Target, a transporter-associated domain-containing protein from Verrucomicrobiota: MDNIMAELVGDIHDEFDEEEETDFLRINQEEFVVEGGLSLNELSDHEPAIDLESGEVSTIGGYIVQQLGHLPDPGEKIEVEGFEAIVTSTDGRRIEQLRFVKLPEEVQEDHEVEAS

Starting antibody Fv, numbered sequentially along each chain: VH: EVQLQQSGPELVQPGASVKISCKTSGYFFRLVEMHWVKQSHGKSLEWIGGIKNKKGETSYKQSFKDKATLTVDKSSSTAYMELNSLTSEDSAVYYCATPNFLYWGQGTLVTVSA VL: DILLTQSPAILSVSPGERVSFSCRASQSVKLQLHWFQQRINGSPRLLIEYADHRASGIPSRFSGSGSGTDFTLTINSVESEDIADYYCQQLRSDPPTFGSGTKLEIK

In silico complex, binder last:
């Protein structure tokens, strides 16, 4: 999908010298790192399980601040669509970087845990 | 899986310099800051400095400012640390680590012969 | 520089026991305190980040707690593979610093 088109330069070198520095880095099947300035649409292109919409913010960092109601300190966490988002860096005004870790799919309520 | 591969052990004379490499995947390399850490035998870990791989900006612990020089080569996705004017106090294992110390290289033993 | 004081220097326990490692910072590091395991001849391995978040792949017997200046790493039921040195590290203030470590021995 997008990664084919992301080679719009025509030549691709996915070894991207520098460049395109993507604002999204997948670490493994369960984890990835994003810059706070990554747009919500671009995030969804990289990780389709996350499909966020807000009429007031366009980036994942802005979305997290909106959901929390304040600029977080590094280490603060919030659940986003089946992932735990961990704030890993801020610059005093914005979230600079986040790490997303996929939560176990058995987080659905209930099951047995509630029985106790 | 992310791996950091460091260059092999060095046995050197006092006064020499060594340059240790730390190679990563190029995909991973650009979003990270590479940190370098010293561990003398039987002792704790000591941060040497860091370099932001994208722009090459460096920071150093004060005690290492005249000892270590950090650089990156973006085309090979490799970070380097050069240690100069080696003495026996520089004998240690040196690690590269990133991001936020989540991944560590295997370590490079530097032995400065007396 | 923020000093991290780990105590005790050595813990010697039997398999199956619960053990706790202490790390105290000379000033608040808020949540930016991390724990590493280093087995003999190995590289450090991240166990817990941001005081209480277990890193991916780390067994659930490891947990962390604390904020500010006092932090604890706990192993609920020690296993023989847990023989290692354990270090805390702060990233709140430059330069990053590490504690002096606690060695875990199994009787």
């Amino acid at each position: 999908m997008d990664n084919i088109m992301a080679e719009l330069v025509g030549d691709i070198h996915d070894e991207f010298d520098e460049e395109e520095e993507t604002d999204f880095l997948r670490i493994n099947q369960e984890e990835f790192v994003v810059e706070g300035g990554l747009s919500l649409n671009e995030l969804s292109d990289h990780e389709p399980a996350i499909d966020l919409e807000s009429g007031e913010v366009s980036t994942i960092g802005g979305y997290i601040v909106q959901q929390l109601g304040h600029l977080p300190d590094p280490g603060e966490k919030i659940e986003v669509e089946g992932f735990e988002a961990i704030v890993t860096s801020t610059d005093g005004r914005r979230i600079e970087q986040l790490r997303f870790v996929k939560l176990p799919e058995e987080v659905q309520e209930d099951h047995e845990v509630e029985a106790s | 899986e992310v791996q950091l591969q460091q260059s092999g052990p060095e046995l050197v004379q006092p006064g020499a310099s060594v340059k240790i490499s730390c190679k990563t995947s190029g995909y991973f390399f650009r979003l990270v800051e590479m940190h370098w850490v010293k561990q003398s035998h039987g002792k704790s870990l000591e941060w040497i400095g860091g370099i932001k791989n994208k722009k090459g900006e460096t920071s150093y612990k004060q005690s290492f400012k005249d000892k270590a020089t950090l650089t990156v080569d973006k085309s090979s996705s490799t970070a380097y640390m050069e240690l100069n004017s080696l003495t026996s106090e520089d004998s240690a294992v040196y690690y590269c680590a990133t991001p936020n110390f989540l991944y560590w290289g295997q370590g490079t033993l530097v032995t400065v012969s007396a | 520089d923020i000093l991290l004081t780990q105590s005790p220097a050595i813990l010697s326990v039997s398999p199956g026991e619960r053990v706790s490692f202490s790390c105290r910072a000379s000033q608040s590091v808020k949540l930016q305190l991390h724990w590493f395991q280093q087995r003999i001849n190995g590289s450090p391995r991240l166990l817990i980040e941001y005081a209480d978040h277990r890193a991916s792949g780390i067994p659930s017997r490891f947990s962390g707690s604390g904020s500010g200046t006092d932090f604890t790493l706990t192993i609920n039921s020690v296993e023989s593979e847990d023989i290692a040195d354990y270090y805390c590290q702060q990233l709140r203030s430059d330069p990053p610093t590490f504690g002096s470590g606690t060695k875990l021995e199994i009787k």

Every structure here is computed, and every gain, loss or tie is an estimate rather than a measurement.

## Variant 1: heavy-chain position 28

Heavy-chain Phe28Trp is predicted to bind on a level with the starting design. Both rings rest against target Leu25, so the larger one finds no new partner. Heavy-chain Leu31 picks up target Thr22, to no evident benefit. The starting sequence remains the working design.

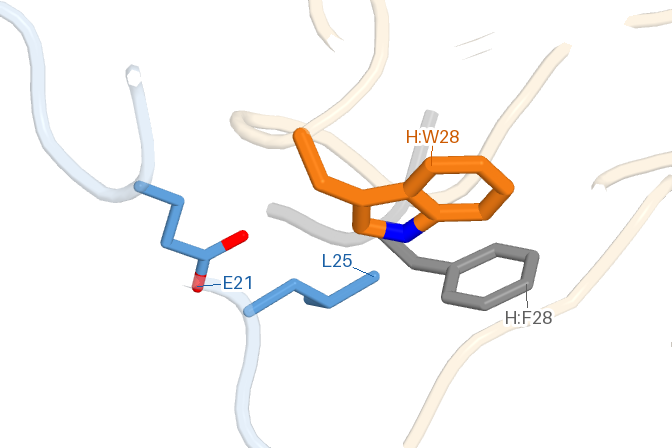
Heavy-chain Phe28Trp near target Glu21 and Leu25, with the old side chain in gray, the new one in orange and target residues in blue. Throughout, dashed lines are the polar contacts of just the one model drawn; the text counts only contacts that most of the models share.

## Variant 2: light-chain position 50

Once light-chain Tyr50Arg is made, the predicted interaction is badly undermined. The tyrosine lies against target Pro74, Gly75, Ile86 and Thr88 and hydrogen-bonds to the Thr88 backbone. With arginine, the antibody cannot be placed reliably. A flexible, charged side chain is probably a poor substitute for a flat ring on this largely nonpolar patch, and Tyr50 stays.

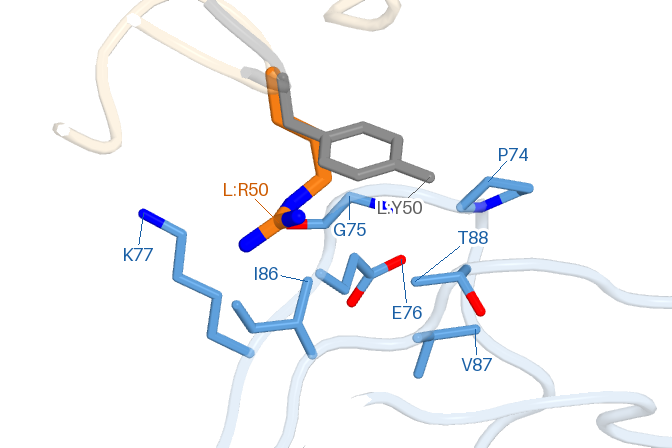
Light-chain Tyr50Arg laid onto the earlier design's pose, with target Pro74, Gly75, Ile86 and Thr88.

## Variant 3: heavy-chain 30, light-chain 30 and 52

According to the prediction, heavy-chain Arg30Tyr with light-chain Lys30Leu/Asp52Val binds worse than the working design. Heavy-chain Arg30 originally touches target Glu18, while light-chain Lys30 and Asp52 form salt bridges with target Asp73 and Lys77. The replacements are all uncharged, and the binding geometry becomes uncertain. Lost charge pairing is a plausible cause, but no single mutation can be blamed. All three are dropped.

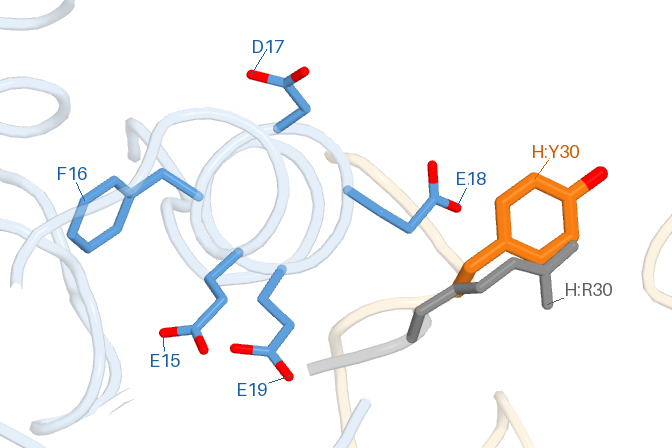
Heavy-chain Arg30Tyr beside the target stretch from Glu15 to Glu19.

## Variant 4: heavy-chain 31, light-chain 50 and 52

Heavy-chain Leu31Ile with light-chain Tyr50Arg/Asp52Ser falls far short of the working design in predicted binding. The changes affect heavy-chain Leu31's packing on target Leu25 and Glu35, the tyrosine's patch, and the bridge to target Lys77. No dependable pose emerges. Tyr50Arg causes a large drop on its own, so this says little about the other two, and none is kept.

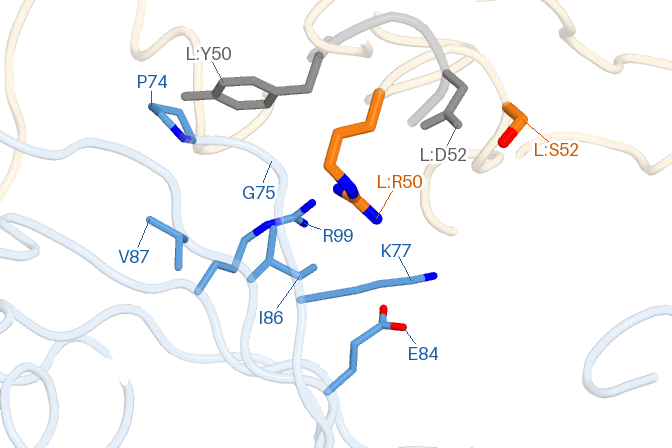
Light-chain Tyr50Arg/Asp52Ser, with target residues including Pro74, Lys77 and Ile86.

## Variant 5: light-chain position 53

With light-chain His53Lys, the antibody is expected to bind just about as tightly. Histidine hydrogen-bonds to target Glu84 and leans on both Glu84 and Ile86. Lysine makes a salt bridge to Glu84 and keeps the Ile86 contact. This looks like an even trade, and the working design is unchanged.

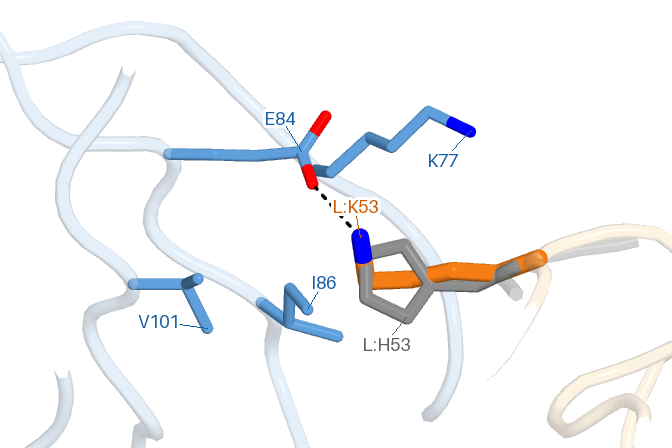
Light-chain His53Lys with target Lys77, Glu84, Ile86 and Val101.

## Variant 6: light-chain position 32

With light-chain Gln32His, the modelled grip on the target is much worse. Glutamine sits against target Pro74, and the histidine version has no trustworthy docking arrangement. A rigid ring may not fit where the flexible amide does, though that one contact hardly explains so large a loss. Gln32 stays.

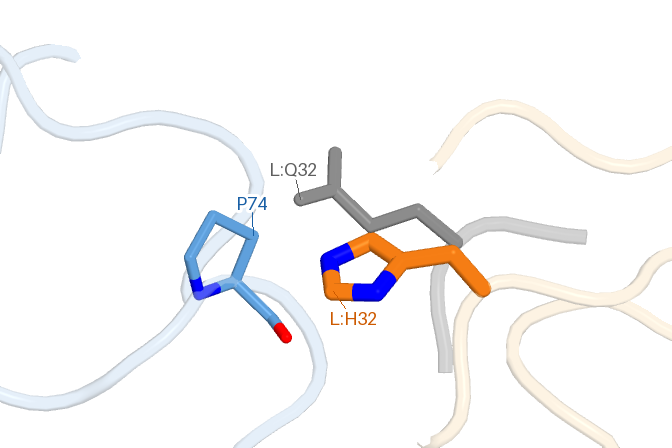
Light-chain Gln32His beside target Pro74.

## Variant 7: light-chain position 53

The calculation places light-chain His53Arg above the working design. Arginine replaces histidine's hydrogen bond to target Glu84 with a salt bridge, keeps Ile86 and also reaches Val101. Lysine forms the same bridge without a gain, so arginine's longer reach and broad guanidinium group probably make the difference, despite the like charge of target Arg99 nearby. This becomes the working design.

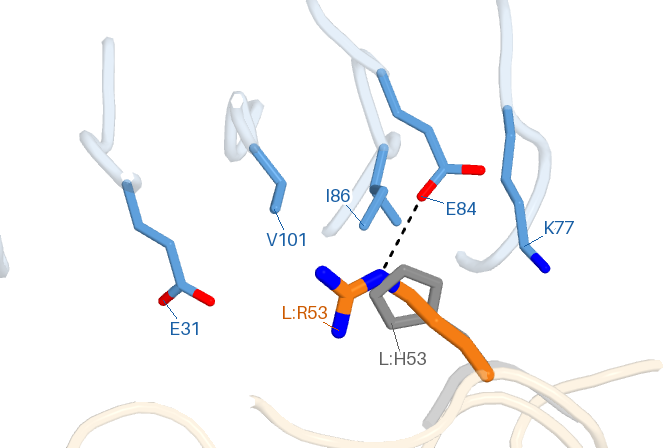
Light-chain His53Arg with target residues including Glu84, Ile86 and Val101.

## Variant 8: light-chain position 53

Once light-chain Arg53Gln is made, the computed interaction weakens. The neutral, shorter glutamine gives up target Glu84, Ile86 and Val101 and settles against Lys77 instead. Neighbouring light-chain Asp52 also loses its salt bridge to that lysine. Escaping repulsion from target Arg99 apparently does not repay these losses, so Arg53 is retained.

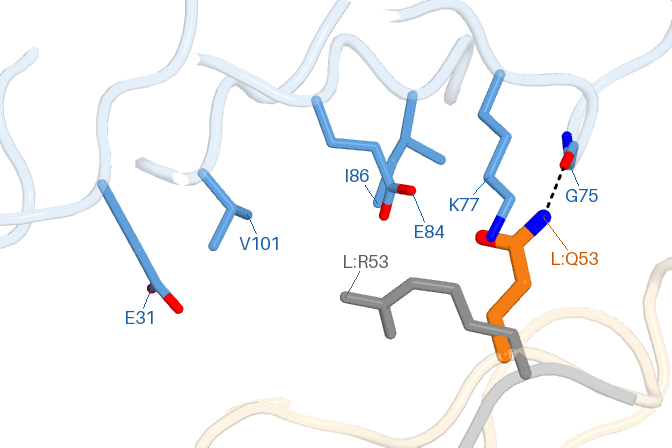
Light-chain Arg53Gln with target residues including Lys77, Glu84, Ile86 and Val101.

## Variant 9: heavy-chain position 32

The heavy-chain Val32Phe variant is predicted to bind much like the working design. Valine only grazes target Leu25, whereas phenylalanine makes full contact. Other heavy-chain residues already cover that leucine, which may be why another ring adds little. The mutation is not adopted.

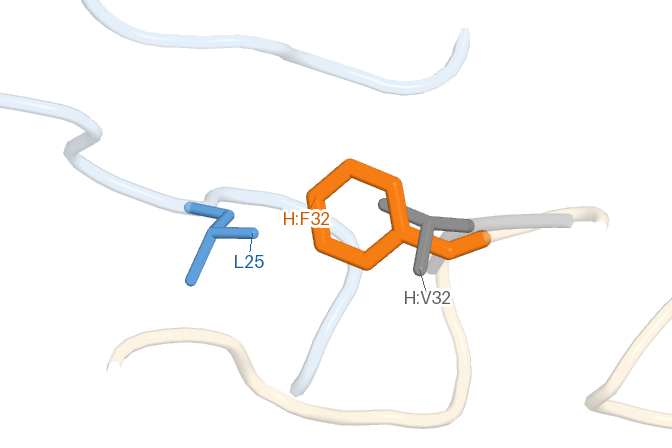
Heavy-chain Val32Phe beside target Leu25.

## Variant 10: heavy-chain 102 and 103, light-chain 49

Heavy-chain Leu102Glu/Tyr103Arg with light-chain Glu49Thr greatly underperforms the working design in the prediction. Beforehand, heavy-chain Leu102 brushes target Arg99, heavy-chain Tyr103 rests on target Ile27, and light-chain Glu49 forms a salt bridge with Arg99. Afterwards, the model cannot settle on a pose. Losing the aromatic contact or the bridge could each matter, but the effects cannot be separated, and the set is discarded.

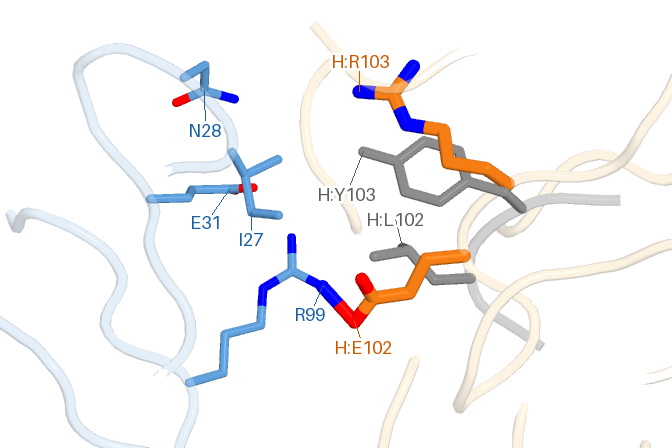
Heavy-chain Leu102Glu/Tyr103Arg with target Ile27, Asn28, Glu31 and Arg99.

## Variant 11: light-chain position 52

With light-chain Asp52Glu, predicted binding is about as tight as before. The longer acid loses the bridge to target Lys77 and finds no lasting partner. Meanwhile the antibody shifts, and heavy-chain Lys54 pairs with target Glu35, possibly offsetting the loss. The working design keeps Asp52.

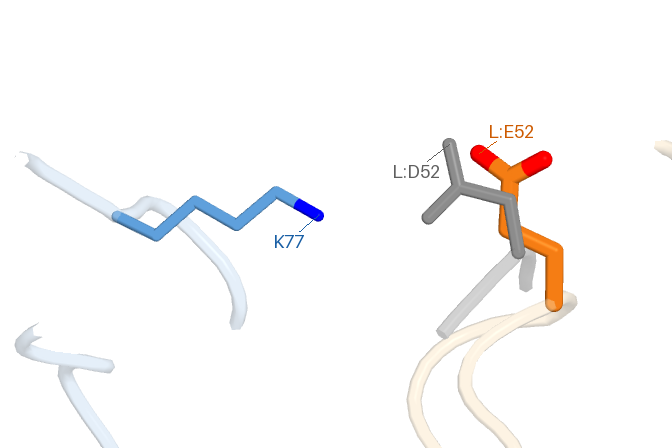
Light-chain Asp52Glu beside target Lys77.

## Variant 12: heavy-chain position 30

With heavy-chain Arg30Gly, the modelled grip is about the same. In the working design this arginine only skims target Glu20, and glycine makes no consistent contact. The pose moves and heavy-chain Leu31 leaves target Glu35, at no clear cost. Arg30 seems to contribute little here, but it stays.

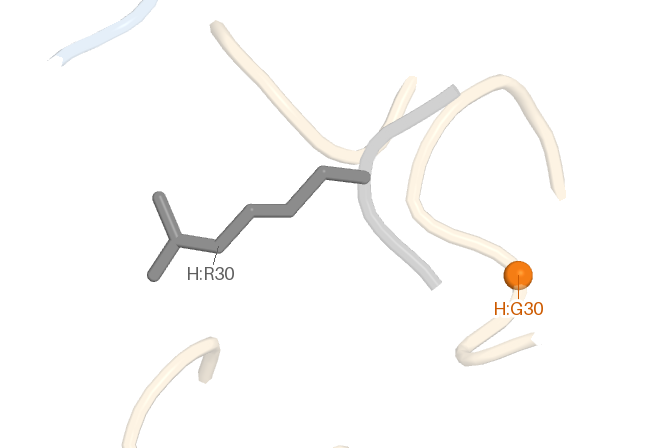
Heavy-chain Arg30Gly, with the old binder laid onto the new pose and no target residue close enough to draw.

## Variant 13: heavy-chain positions 31, 58 and 100

Heavy-chain Leu31Phe/Thr58Ala/Asn100Glu comes out above the working design in predicted binding. Leu31 touches target Leu25 and Glu35, and its backbone hydrogen-bonds to target Gln97. In the shifted pose, Phe31 instead covers target Thr22 and Leu25. Position 58 has no persistent contact either way.

In CDR-H3, Asn100 only just reaches target Thr88, while Glu100 sits against it and adds a salt bridge to target Arg99. Heavy-chain Lys54 also meets target Asp17. The new charge pair is an attractive explanation, but this variant cannot apportion credit. All three mutations enter the working design.

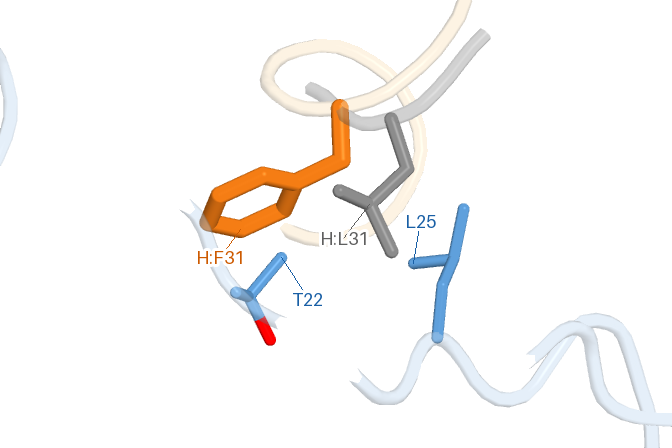
Heavy-chain Leu31Phe with target Thr22 and Leu25, the old binder laid onto the new pose.

## Variant 14: heavy-chain position 31

Once heavy-chain Phe31Met is made, the predicted interaction is essentially preserved. Methionine covers the same target residues, Thr22 and Leu25, although the pose adjusts and heavy-chain Lys54 leaves target Asp17. Hydrophobic bulk seems sufficient here, with no need for a ring. Phe31 remains.

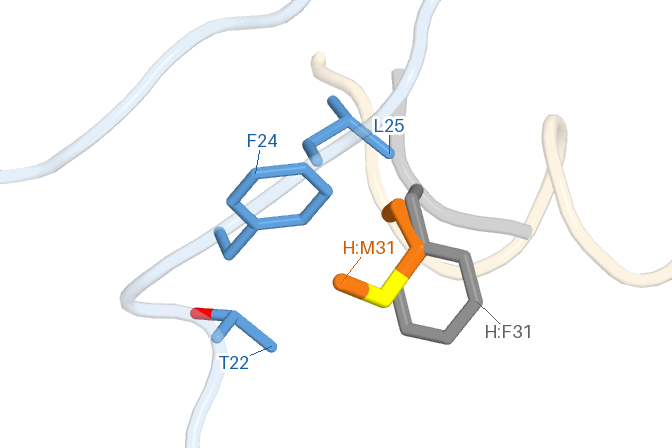
Heavy-chain Phe31Met with target Thr22, Phe24 and Leu25.

## Variant 15: heavy-chain position 100

According to the prediction, heavy-chain Glu100Leu binds far worse than the working design. Leucine still touches target Thr88 but cannot form the salt bridge to Arg99. As the antibody moves, heavy-chain Phe31 gains target Asp23 and Phe24, while heavy-chain Lys54 loses target Asp17 and light-chain Leu31 loses target Gly75. Since the Thr88 contact survives, the negative charge is probably what matters at this position. Glu100 is kept.

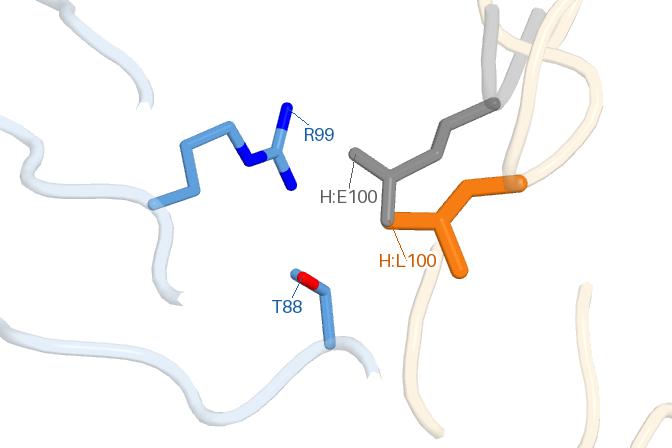
Heavy-chain Glu100Leu with target Thr88 and Arg99.

## Variant 16: light-chain position 32

Light-chain Gln32Phe trails the working design by a wide margin in computed binding. Glutamine's contact with target Pro74 gives way to a complex that cannot be modelled with confidence. Aromatics often stack well on proline, but both rings tried here fare badly, suggesting tight space or a need for the amide. Gln32 is retained.

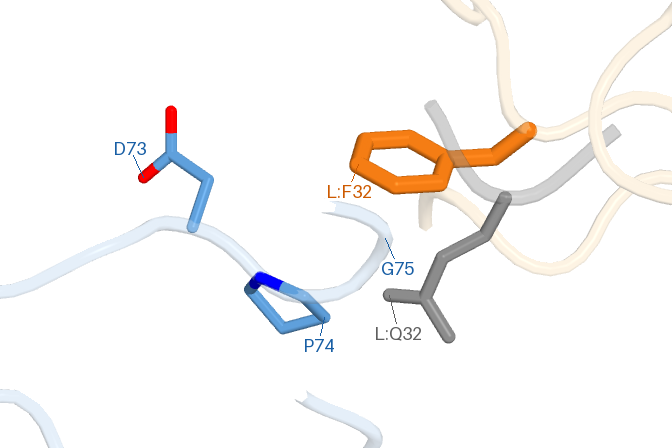
Light-chain Gln32Phe with target Asp73, Pro74 and Gly75.

## Variant 17: light-chain position 50

With light-chain Tyr50Phe, the antibody is expected to bind less tightly. The ring still covers target Pro74, Gly75, Ile86 and Thr88, so local packing does not explain the drop. The pose shifts, however, separating heavy-chain Glu100 from target Arg99 and heavy-chain Lys54 from target Asp17. The hydroxyl may help hold the orientation, even though its original hydrogen bond is no longer seen in the working design. Tyr50 stays.

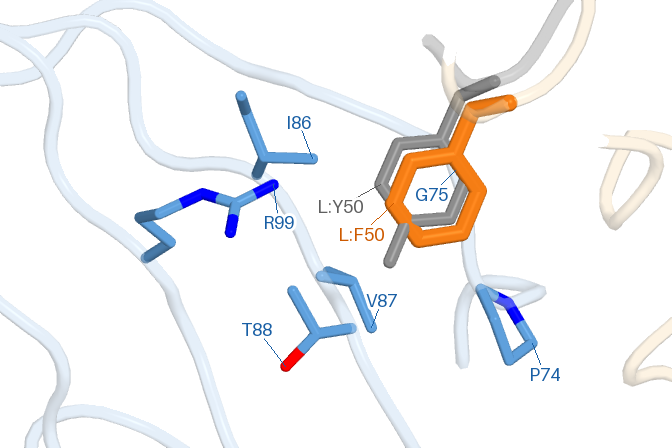
Light-chain Tyr50Phe with target residues including Pro74, Ile86, Thr88 and Arg99.

## Variant 18: heavy-chain position 53

With heavy-chain Asn53Arg, the predicted grip on the target improves. This CDR-H2 asparagine has no stable partner, whereas arginine reaches target Thr22 and forms a salt bridge with Glu35. Its length and positive charge suit this acidic region and apparently outweigh two contacts lost as the pose shifts: heavy-chain Tyr27 with target Leu25, and heavy-chain Lys54 with target Asp17. The mutation joins the working design.

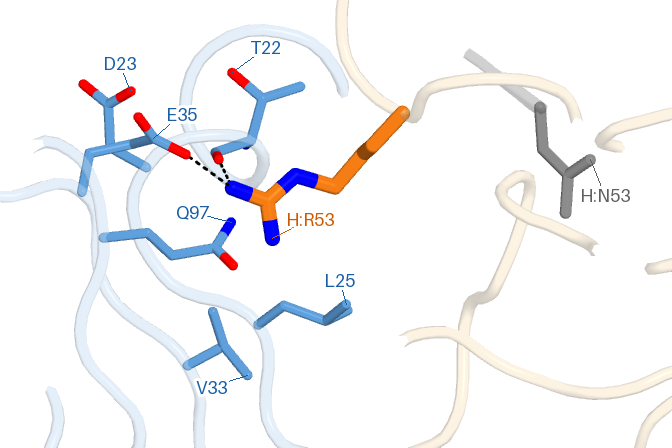
Heavy-chain Asn53Arg with target residues including Thr22 and Glu35, the old binder laid onto the new pose.

## The resulting design

The best design overall carries heavy-chain Leu31Phe/Asn53Arg/Thr58Ala/Asn100Glu and light-chain His53Arg. It is predicted to bind far better than the start, with a confidently modelled interface.

Final sequence: VH: EVQLQQSGPELVQPGASVKISCKTSGYFFRFVEMHWVKQSHGKSLEWIGGIKRKKGEASYKQSFKDKATLTVDKSSSTAYMELNSLTSEDSAVYYCATPEFLYWGQGTLVTVSA VL: DILLTQSPAILSVSPGERVSFSCRASQSVKLQLHWFQQRINGSPRLLIEYADRRASGIPSRFSGSGSGTDFTLTINSVESEDIADYYCQQLRSDPPTFGSGTKLEIK

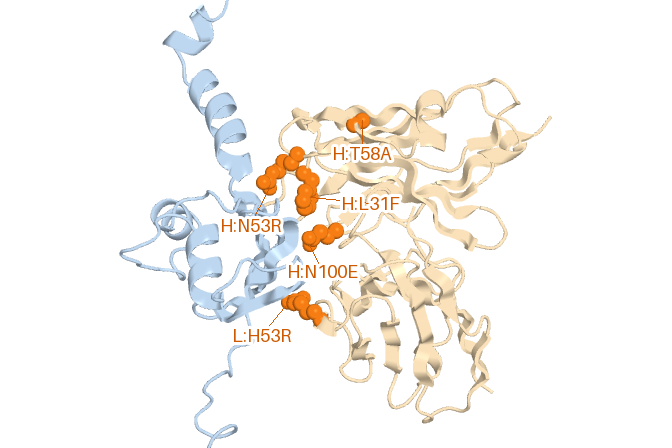
The whole final complex, with the target in pale blue, the binder in pale orange and side chains that differ from the start as orange spheres.

## What this target wants

The predictions favor tyrosine at light-chain 50, covering target Pro74, Gly75, Ile86 and Thr88, with glutamine at light-chain 32 against Pro74. They also favor well-placed charges: glutamate at heavy-chain 100 for target Arg99, arginine at light-chain 53 for target Glu84 and the adjoining Ile86 and Val101, and arginine at heavy-chain 53 for target Glu35. At heavy-chain 31, either phenylalanine or methionine suits target Leu25.

Light-chain Lys30 and Glu49 pair with target Asp73 and Arg99, and heavy-chain Tyr103 covers target Ile27. These are prudent to keep, though they were changed only in combinations.

The predictions argue against rings at light-chain 32, arginine or even phenylalanine at light-chain 50, glutamine at light-chain 53, and leucine in place of heavy-chain Glu100. Extra bulk at heavy-chain 28 or 32 brings no expected gain.